The target is a protein containing a peptidase M15C domain, and the sequence shown may cover only one domain of it.

Target sequence: MINTRDIAALHPIVAAKARAFLESCNAQGIELLVTSTYRDHDSQDALYAQGRSRPGKKVTNAKGGQSFHNWRVAFDVVPLRLGKPVWGTACEDRRLWLRIGAIGKAHGLDWAGDWTRFREYPHFQYTGGRSLADFQAGKGL

Starting nanobody (VHH): QVQLVESGGGLVQAGGSLRLSCAASGSDSEIDIAGWYRQAPGKQRELVAAIILKGILNYADSVKGRFTLSRDNAKNTVYLQMNSLKPEDTAVYYCNVFFDLTYWGQGTQVTVSS

This is the structural model for those sequences.
């Protein structure tokens, strides 16, 4: 099972965008921690089982192959404040996340903070206009 | 009450040039992030060019060397100079600015005939 935080595990086009995004955030005084990049199908199935057949809180509705993380085109980040993750999304924390999202979009990334269903402030991706089904059929970037 | 006034779109022959403008008003804050996005028929909206407060510039690969993004901070205005236009540049172009929230322009049509 593979579940990594290595930017080099992303598709090269996405990795380049992710690196530029992180550098822009850093230049603006925003330190980001990359918390997830590539997850293989087995790792995704293990996450799916959490809060279903395994104990814990549900963290995904995607089985193996049903997440863009499984196709090397998505990654998650969290901002650090004084070395500690900012997981909150209210008040000033929301303003920080909105700014992070805006910077990511300025690098051509899709930001899940804009989603109306299953909104995920940490999640960024680049699919080149391809659907999940396209990736599943081997029609990737 | 932030207002964006977009201008500069139109019809042009391949190889021609256009200059888009986006003037932001109604905020006391300096533009933090600004850029241009485009959406061609049947395609997803995509980044064309963006600029961040410290002058960091990013261009889509398809427009590098042909398009130039600039801004006038005194006027809270962002410009996109589009040179060597190609038919594949045909799209609705949207200004996007971030102060403390994201604001979108209404879009301006750019049509490049072959």
């Amino acid at each position: 099972m593979i579940n990594t935080r290595d930017i080099a595990a992303l598709h090269p086009i996405v990795a380049a965008k992710a690196r530029a995004f992180l550098e822009s955030c850093n230049a603006q005084g925003i330190e980001l921690l990359v918390t997830s990049t590539y997850r293989d199908h087995d790792s995704q199935d293990a996450l799916y089982a959490q809060g279903r057949s395994r104990p814990g809180k549900k963290v995904t509705n995607a089985k193996g192959g049903q997440s863009f993380h499984n196709w090397r085109v998505a990654f998650d980040v969290v901002p650090l404040r004084l070395g500690k993750p900012v997981w909150g999304t209210a008040c000033e924390d929301r303003r920080l996340w909105l700014r992070i999202g805006a910077i990511g979009k300025a690098h051509g990334l899709d930001w899940a903070g804009d989603w109306t269903r299953f909104r995920e402030y940490p999640h960024f991706q680049y699919t080149g206009g391809r659907s999940l089904a396209d990736f599943q059929a081997g029609k990737g970037l | 009450q932030v207002q964006l006034v977009e201008s500069g779109g139109g019809l042009v022959q391949a190889g021609g040039s256009l200059r888009l403008s986006c003037a932001a008003s109604g905020s006391d804050s300096e533009i933090d992030i600004a850029g241009w996005y485009r959406q061609a028929p049947g395609k997803q909206r995509e980044l064309v060019a963006a600029i961040i407060l410290k002058g960091i510039l990013n261009y889509a690969d398809s427009v590098k060397g042909r398009f130039t993004l600039s801004r006038d901070n005194a006027k809270n205005t962002v410009y996109l100079q589009m040179n060597s236009l190609k038919p594949e540049d045909t799209a609705v172009y949207y200004c996007n600015v971030f102060f403390d929230l994201t604001y979108w322009g209404q879009g301006t049509q750019v049509t490049v005939s072959s």

The site is mostly helical. One stretch of the target supplies S24, A27 and Q28, while another runs from R94 to H107 and mixes hydrophobic residues (L98, A102, I103, A106) with basic ones (R99, K105). Numbering is sequential along each chain rather than following an antibody scheme.

All structures and outcomes here are computed, and no affinity has been measured. Each step applies swaps to the incumbent, the best binder so far, and they carry forward only if the variant beats it.

## Step 1: CDR1 and CDR3

All told, the I33→L + F98→M variant is predicted to bind far more weakly. In the starting binder, I33 rests on the target's A102 and I103, and F98 covers its L98, R99 and A102. The variant cannot be placed reliably. Both new side chains are hydrophobic, so shape may matter here, though neither swap can be blamed individually.

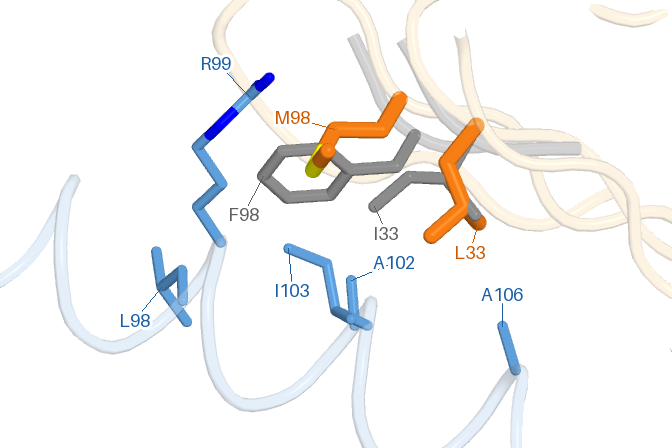
I33→L + F98→M near target L98, R99, A102 and I103, with old side chains gray, new ones orange and target residues blue. In every panel, a dashed line is a polar contact in that particular model; the discussion ignores those that don't recur across predictions.

## Step 2: CDR2 and CDR3

One would expect N58→Y + T102→W to bind much more weakly than the incumbent. Binder N58 hydrogen-bonds to the backbone of target A106, while binder T102 only grazes target K105. With large aromatics replacing both small polar residues, no dependable binding mode emerges.

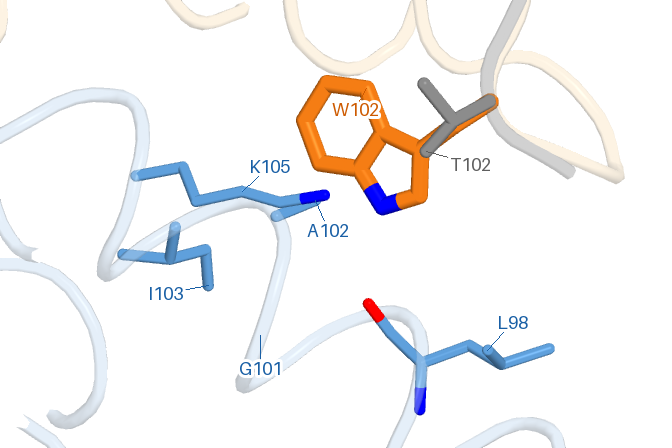
T102→W overlaid on the incumbent's pose, near target L98, A102 and K105.

## Step 3: CDR1 and CDR3

Under I33→V + F98→D, interaction with the target is predicted to be strongly disfavoured, and the binder's placement becomes uncertain. Valine trims the side chain lying on target A102 and I103. Aspartate could in principle pair with target R99, but it puts a charge where a ring covered L98 and A102, plausibly a costly exchange.

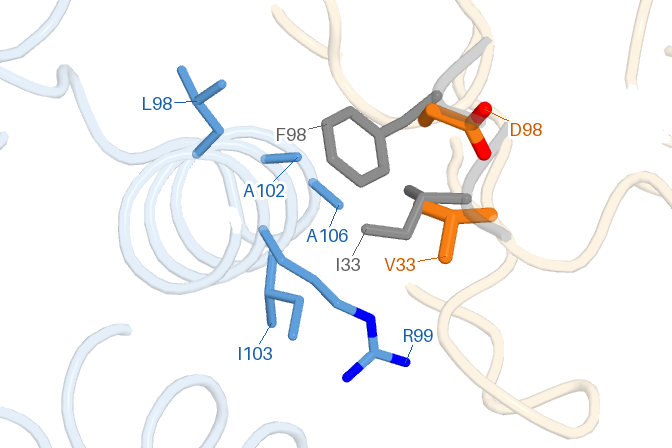
I33→V + F98→D overlaid on the incumbent's pose, near target L98, R99, A102 and I103.

## Step 4: CDR2 and CDR3

Once N58→H + F98→V is introduced, the modelled interaction weakens sharply and no convincing complex forms. Histidine may not reproduce asparagine's bond to the target's A106 backbone, and valine probably cannot span target L98, R99 and A102. Either change could be responsible.

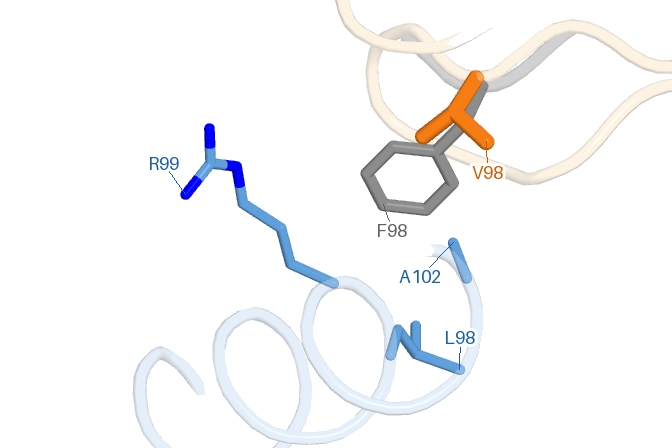
F98→V overlaid on the incumbent's pose, near target L98, R99 and A102.

## Step 5: CDR1 and CDR2

Under I33→V + I52→L, predicted affinity goes up, and this variant becomes the incumbent. Binder V33 keeps target A102 but lets go of I103. Binder L52 picks up I103 while retaining the old isoleucine's contact with target Q28. The pair seems to share out the surface better, though the credit cannot be divided. Valine's acceptability here points to F98→D as the likelier problem in step 3.

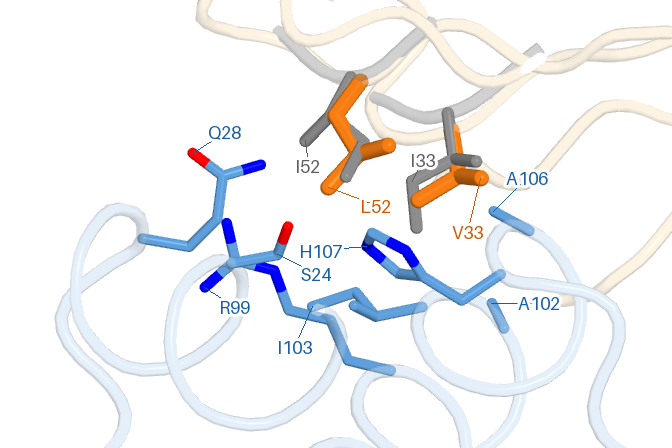
I33→V + I52→L near target Q28, A102 and I103.

## Step 6: CDR3

All told, T102→W is predicted to bind far more weakly. The threonine barely reaches target K105, yet replacing it leaves no trustworthy pose. A bulky, largely nonpolar indole may fit poorly beside that lysine. This swap alone could account for step 2.

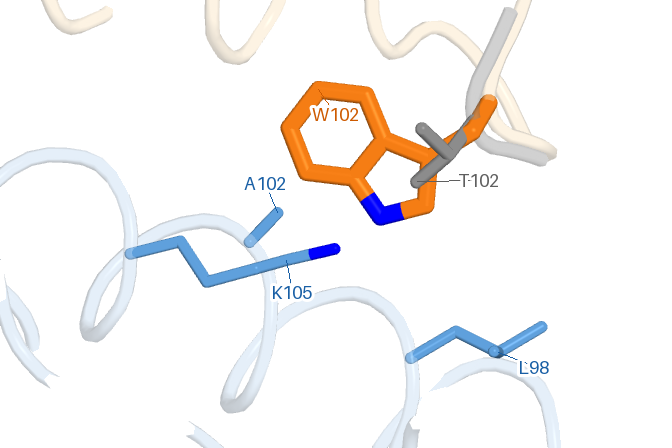
T102→W near target L98, A102 and K105.

## Step 7: CDR3

One would expect F98→Y + L101→W to bind more weakly than the incumbent. Binder Y98 retains the ring's packing and adds a hydrogen bond to the target's R95 backbone. W101 lies against target R94 and L98, which leucine only brushed. Elsewhere, binder Y37 gains packing on target K105, while binder I56 loses target S24. That hints at a shifted binder, but the contacts do not clearly explain the decline.

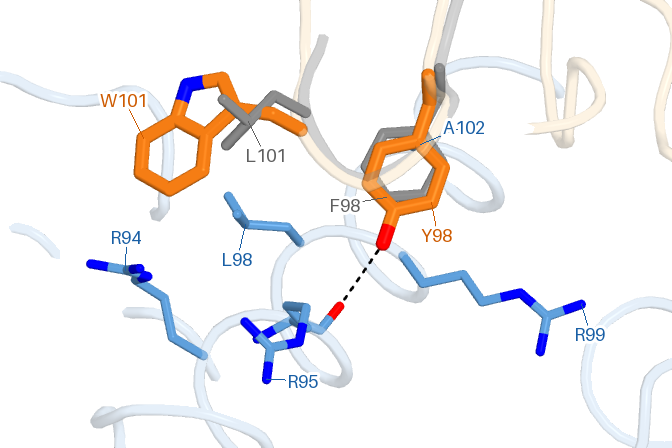
F98→Y + L101→W near target R94, R95, L98 and R99.

## Step 8: CDR2 and CDR3

Under N58→L + T102→I, the modelled interaction is heavily disfavoured, with no reliable docking. Both swaps remove polar groups: the amide that bonds to the target's A106 backbone and the hydroxyl near its K105. Their separate effects are unresolved in this pair.

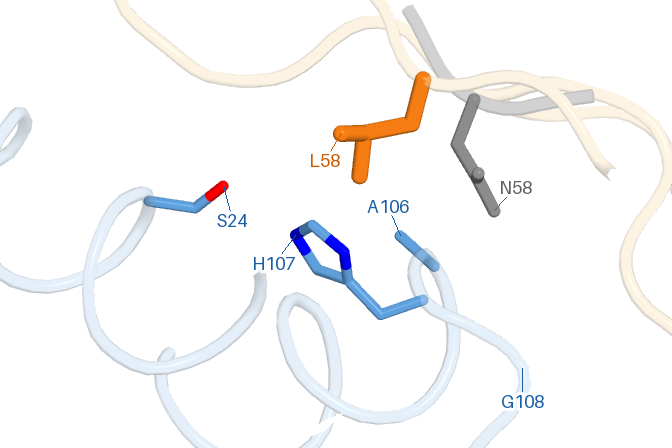
N58→L near target A106, H107 and G108.

## Step 9: CDR3

Once L101→F + T102→Y is introduced, the predicted interaction weakens. Binder F101 only skims target R94, losing leucine's faint contact with L98. Y102 does much more than threonine, packing on target A102 and K105 and hydrogen-bonding to K105 and the backbones of L98 and A102. An aromatic can therefore fit here in the model, but these richer contacts leave the outcome unexplained.

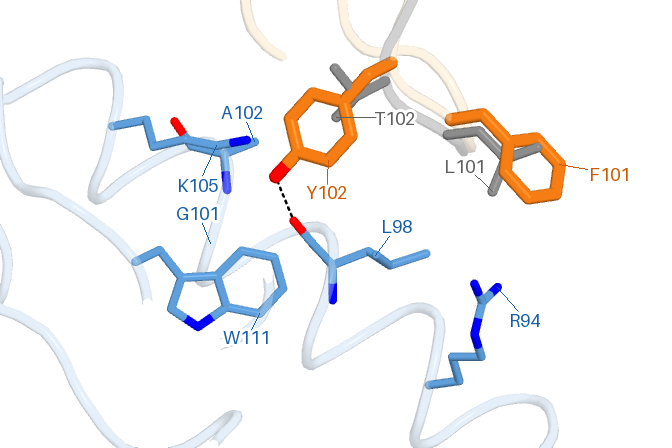
L101→F + T102→Y near target R94, L98, A102 and K105.

## Step 10: CDR2

Under N58→L, computed affinity drops steeply and the pose becomes unreliable. Leucine is close to asparagine in size but cannot hydrogen-bond to the target's A106 backbone, suggesting that this bond anchors the binder. The swap is enough to explain step 8, and the tyrosine and histidine variants are consistent with a specific need for the amide.

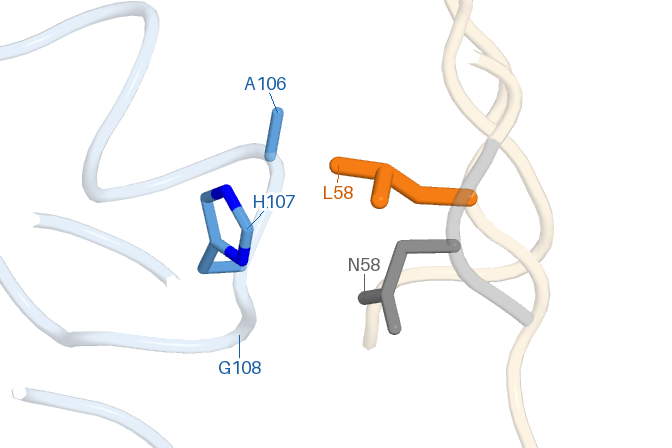
N58→L beside target A106, H107 and G108.

## Step 11: CDR3

All told, F98→Y is predicted to bind more weakly. Tyrosine covers target L98, R99 and A102 just as phenylalanine does, and the binder's framework L47 gains contact with target H107. The bond to R95 from step 7 is absent. The contacts show no obvious defect, although the hydroxyl may be costly to shield from water.

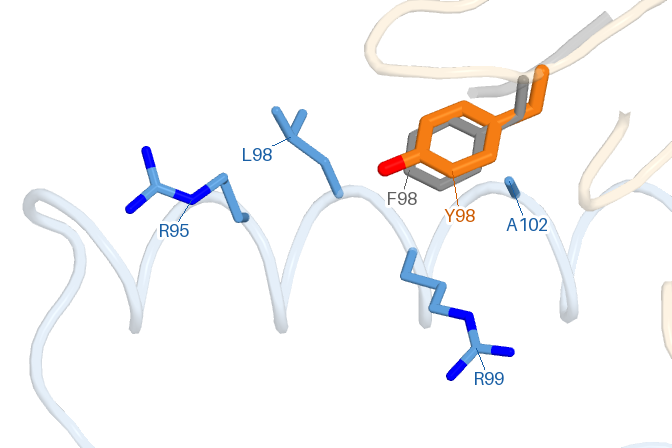
F98→Y near target R95, L98, R99 and A102.

## Step 12: CDR2 and CDR3

One would expect A50→I + L101→I to bind far more weakly than the incumbent. Binder A50 sits against target A106, whereas binder L101 hardly meets target R94 and L98. The variant has no settled placement. Crowding at the alanine-to-alanine contact is a plausible cause, but neither swap is tested alone.

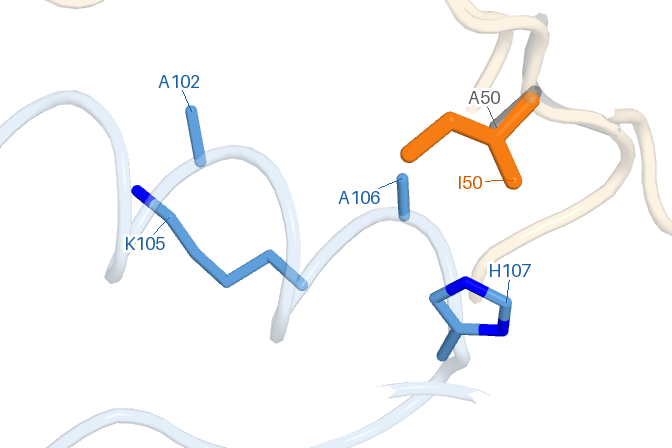
A50→I overlaid on the incumbent's pose, near target A102, K105, A106 and H107.

## Step 13: CDR2 and CDR3

Under L53→K + T102→E, interaction with the target is predicted to be favoured, and both swaps carry forward. Binder K53, like the leucine before it, only brushes target Q28. E102 turns a marginal contact with target K105 into a salt bridge, though it also approaches the like-charged target D114. The bridge is the likeliest source of the gain, but it is not isolated from the lysine's effect.

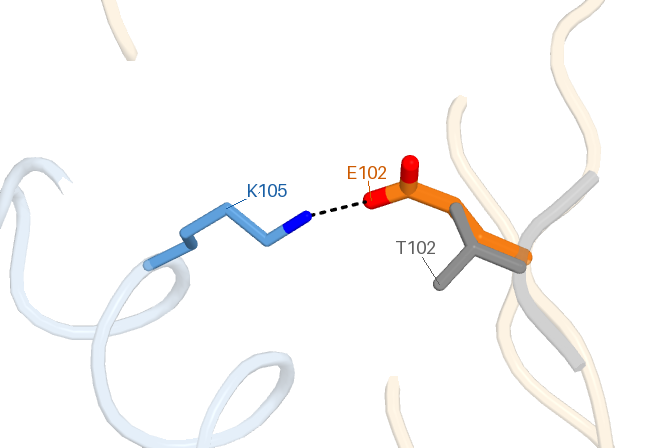
T102→E beside target K105.

## Step 14: CDR3

Once D100→W is introduced, the predicted interaction persists essentially unaltered, so the incumbent stays. Binder D100 forms a salt bridge with target R95, while tryptophan makes only glancing contact with R95 and L98. The bridge apparently adds little, perhaps because water competes for both charges.

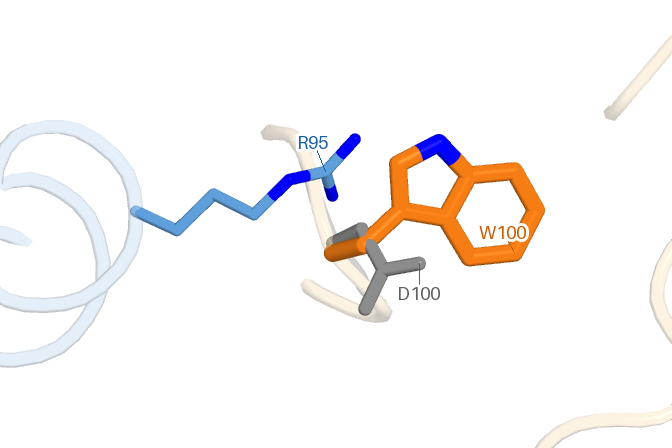
D100→W beside target R95.

## Step 15: CDR2

Under L52→Q, computed affinity goes up, giving a new incumbent. In the preceding design, the binder's leucine packs on target I103. Glutamine instead hydrogen-bonds to target Q28 and H107 and lies against A106. Its amide can both donate and accept hydrogen bonds, which probably suits this partly polar spot better than either leucine or isoleucine.

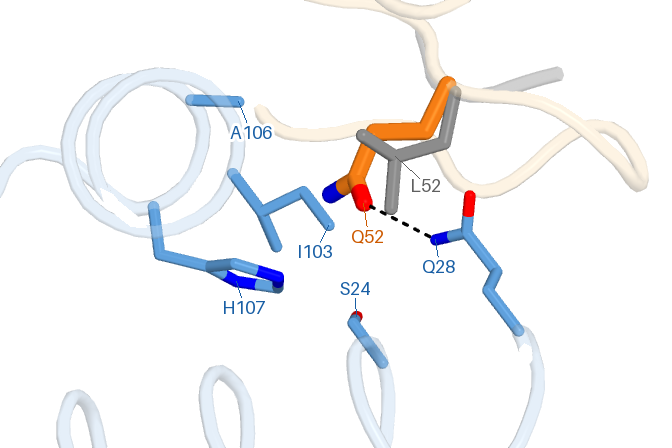
L52→Q among target Q28, I103, A106 and H107.

## Step 16: CDR2

All told, I56→L is predicted to bind more weakly. Binder I56 packs on target S24, whereas leucine makes only light contact with S24 and H107. The two side chains are isomers, so the position of the branch probably determines the fit.

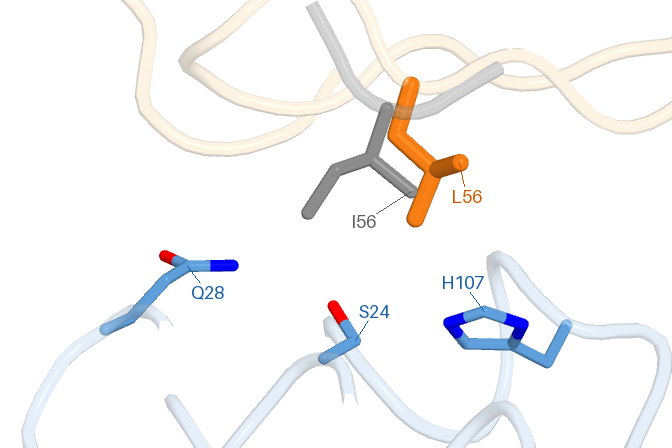
I56→L near target S24, Q28 and H107.

## The resulting design

The best design overall is the one from step 15, which differs from the start by I33→V + I52→Q + L53→K + T102→E. It is predicted to bind far better than the starting nanobody, and its interface is modelled with confidence.

Final sequence: QVQLVESGGGLVQAGGSLRLSCAASGSDSEIDVAGWYRQAPGKQRELVAAIQKKGILNYADSVKGRFTLSRDNAKNTVYLQMNSLKPEDTAVYYCNVFFDLEYWGQGTQVTVSS

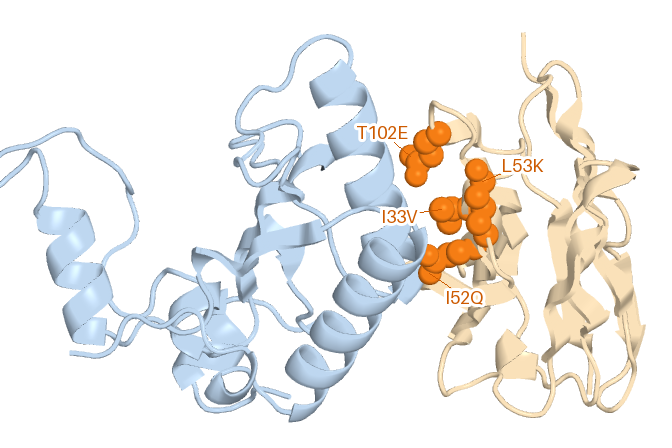
The whole final complex, with the target pale blue, the binder pale orange and side chains that differ from the start as orange spheres.

## What this target wants

The predictions favour a closely fitted hydrophobic centre. Binder F98 covers target L98, R99 and A102, and no variant that replaces it does as well. Binder V33 meets target A102, while A50 and L47 meet A106. At binder position 56, isoleucine is preferred over leucine against target S24.

Around that centre, the predictions favour well-matched polar groups: binder N58 for the target's A106 backbone, Q52 for its Q28 and H107, and probably E102 for its K105. Binder D32 pairs with target R99, and K54 bonds to the target's A27 backbone, though neither is varied. Binder position 100 looks tolerant. Two possible repulsions remain, between binder K53 and target R99 and between binder E102 and target D114.

On these predictions, avoid replacing the binder's N58 or F98 or putting tryptophan at 102, and be wary of enlarging A50 or L101. Extra contacts alone are a poor guide, since variants that add aromatic packing and hydrogen bonds can still be predicted to bind more weakly.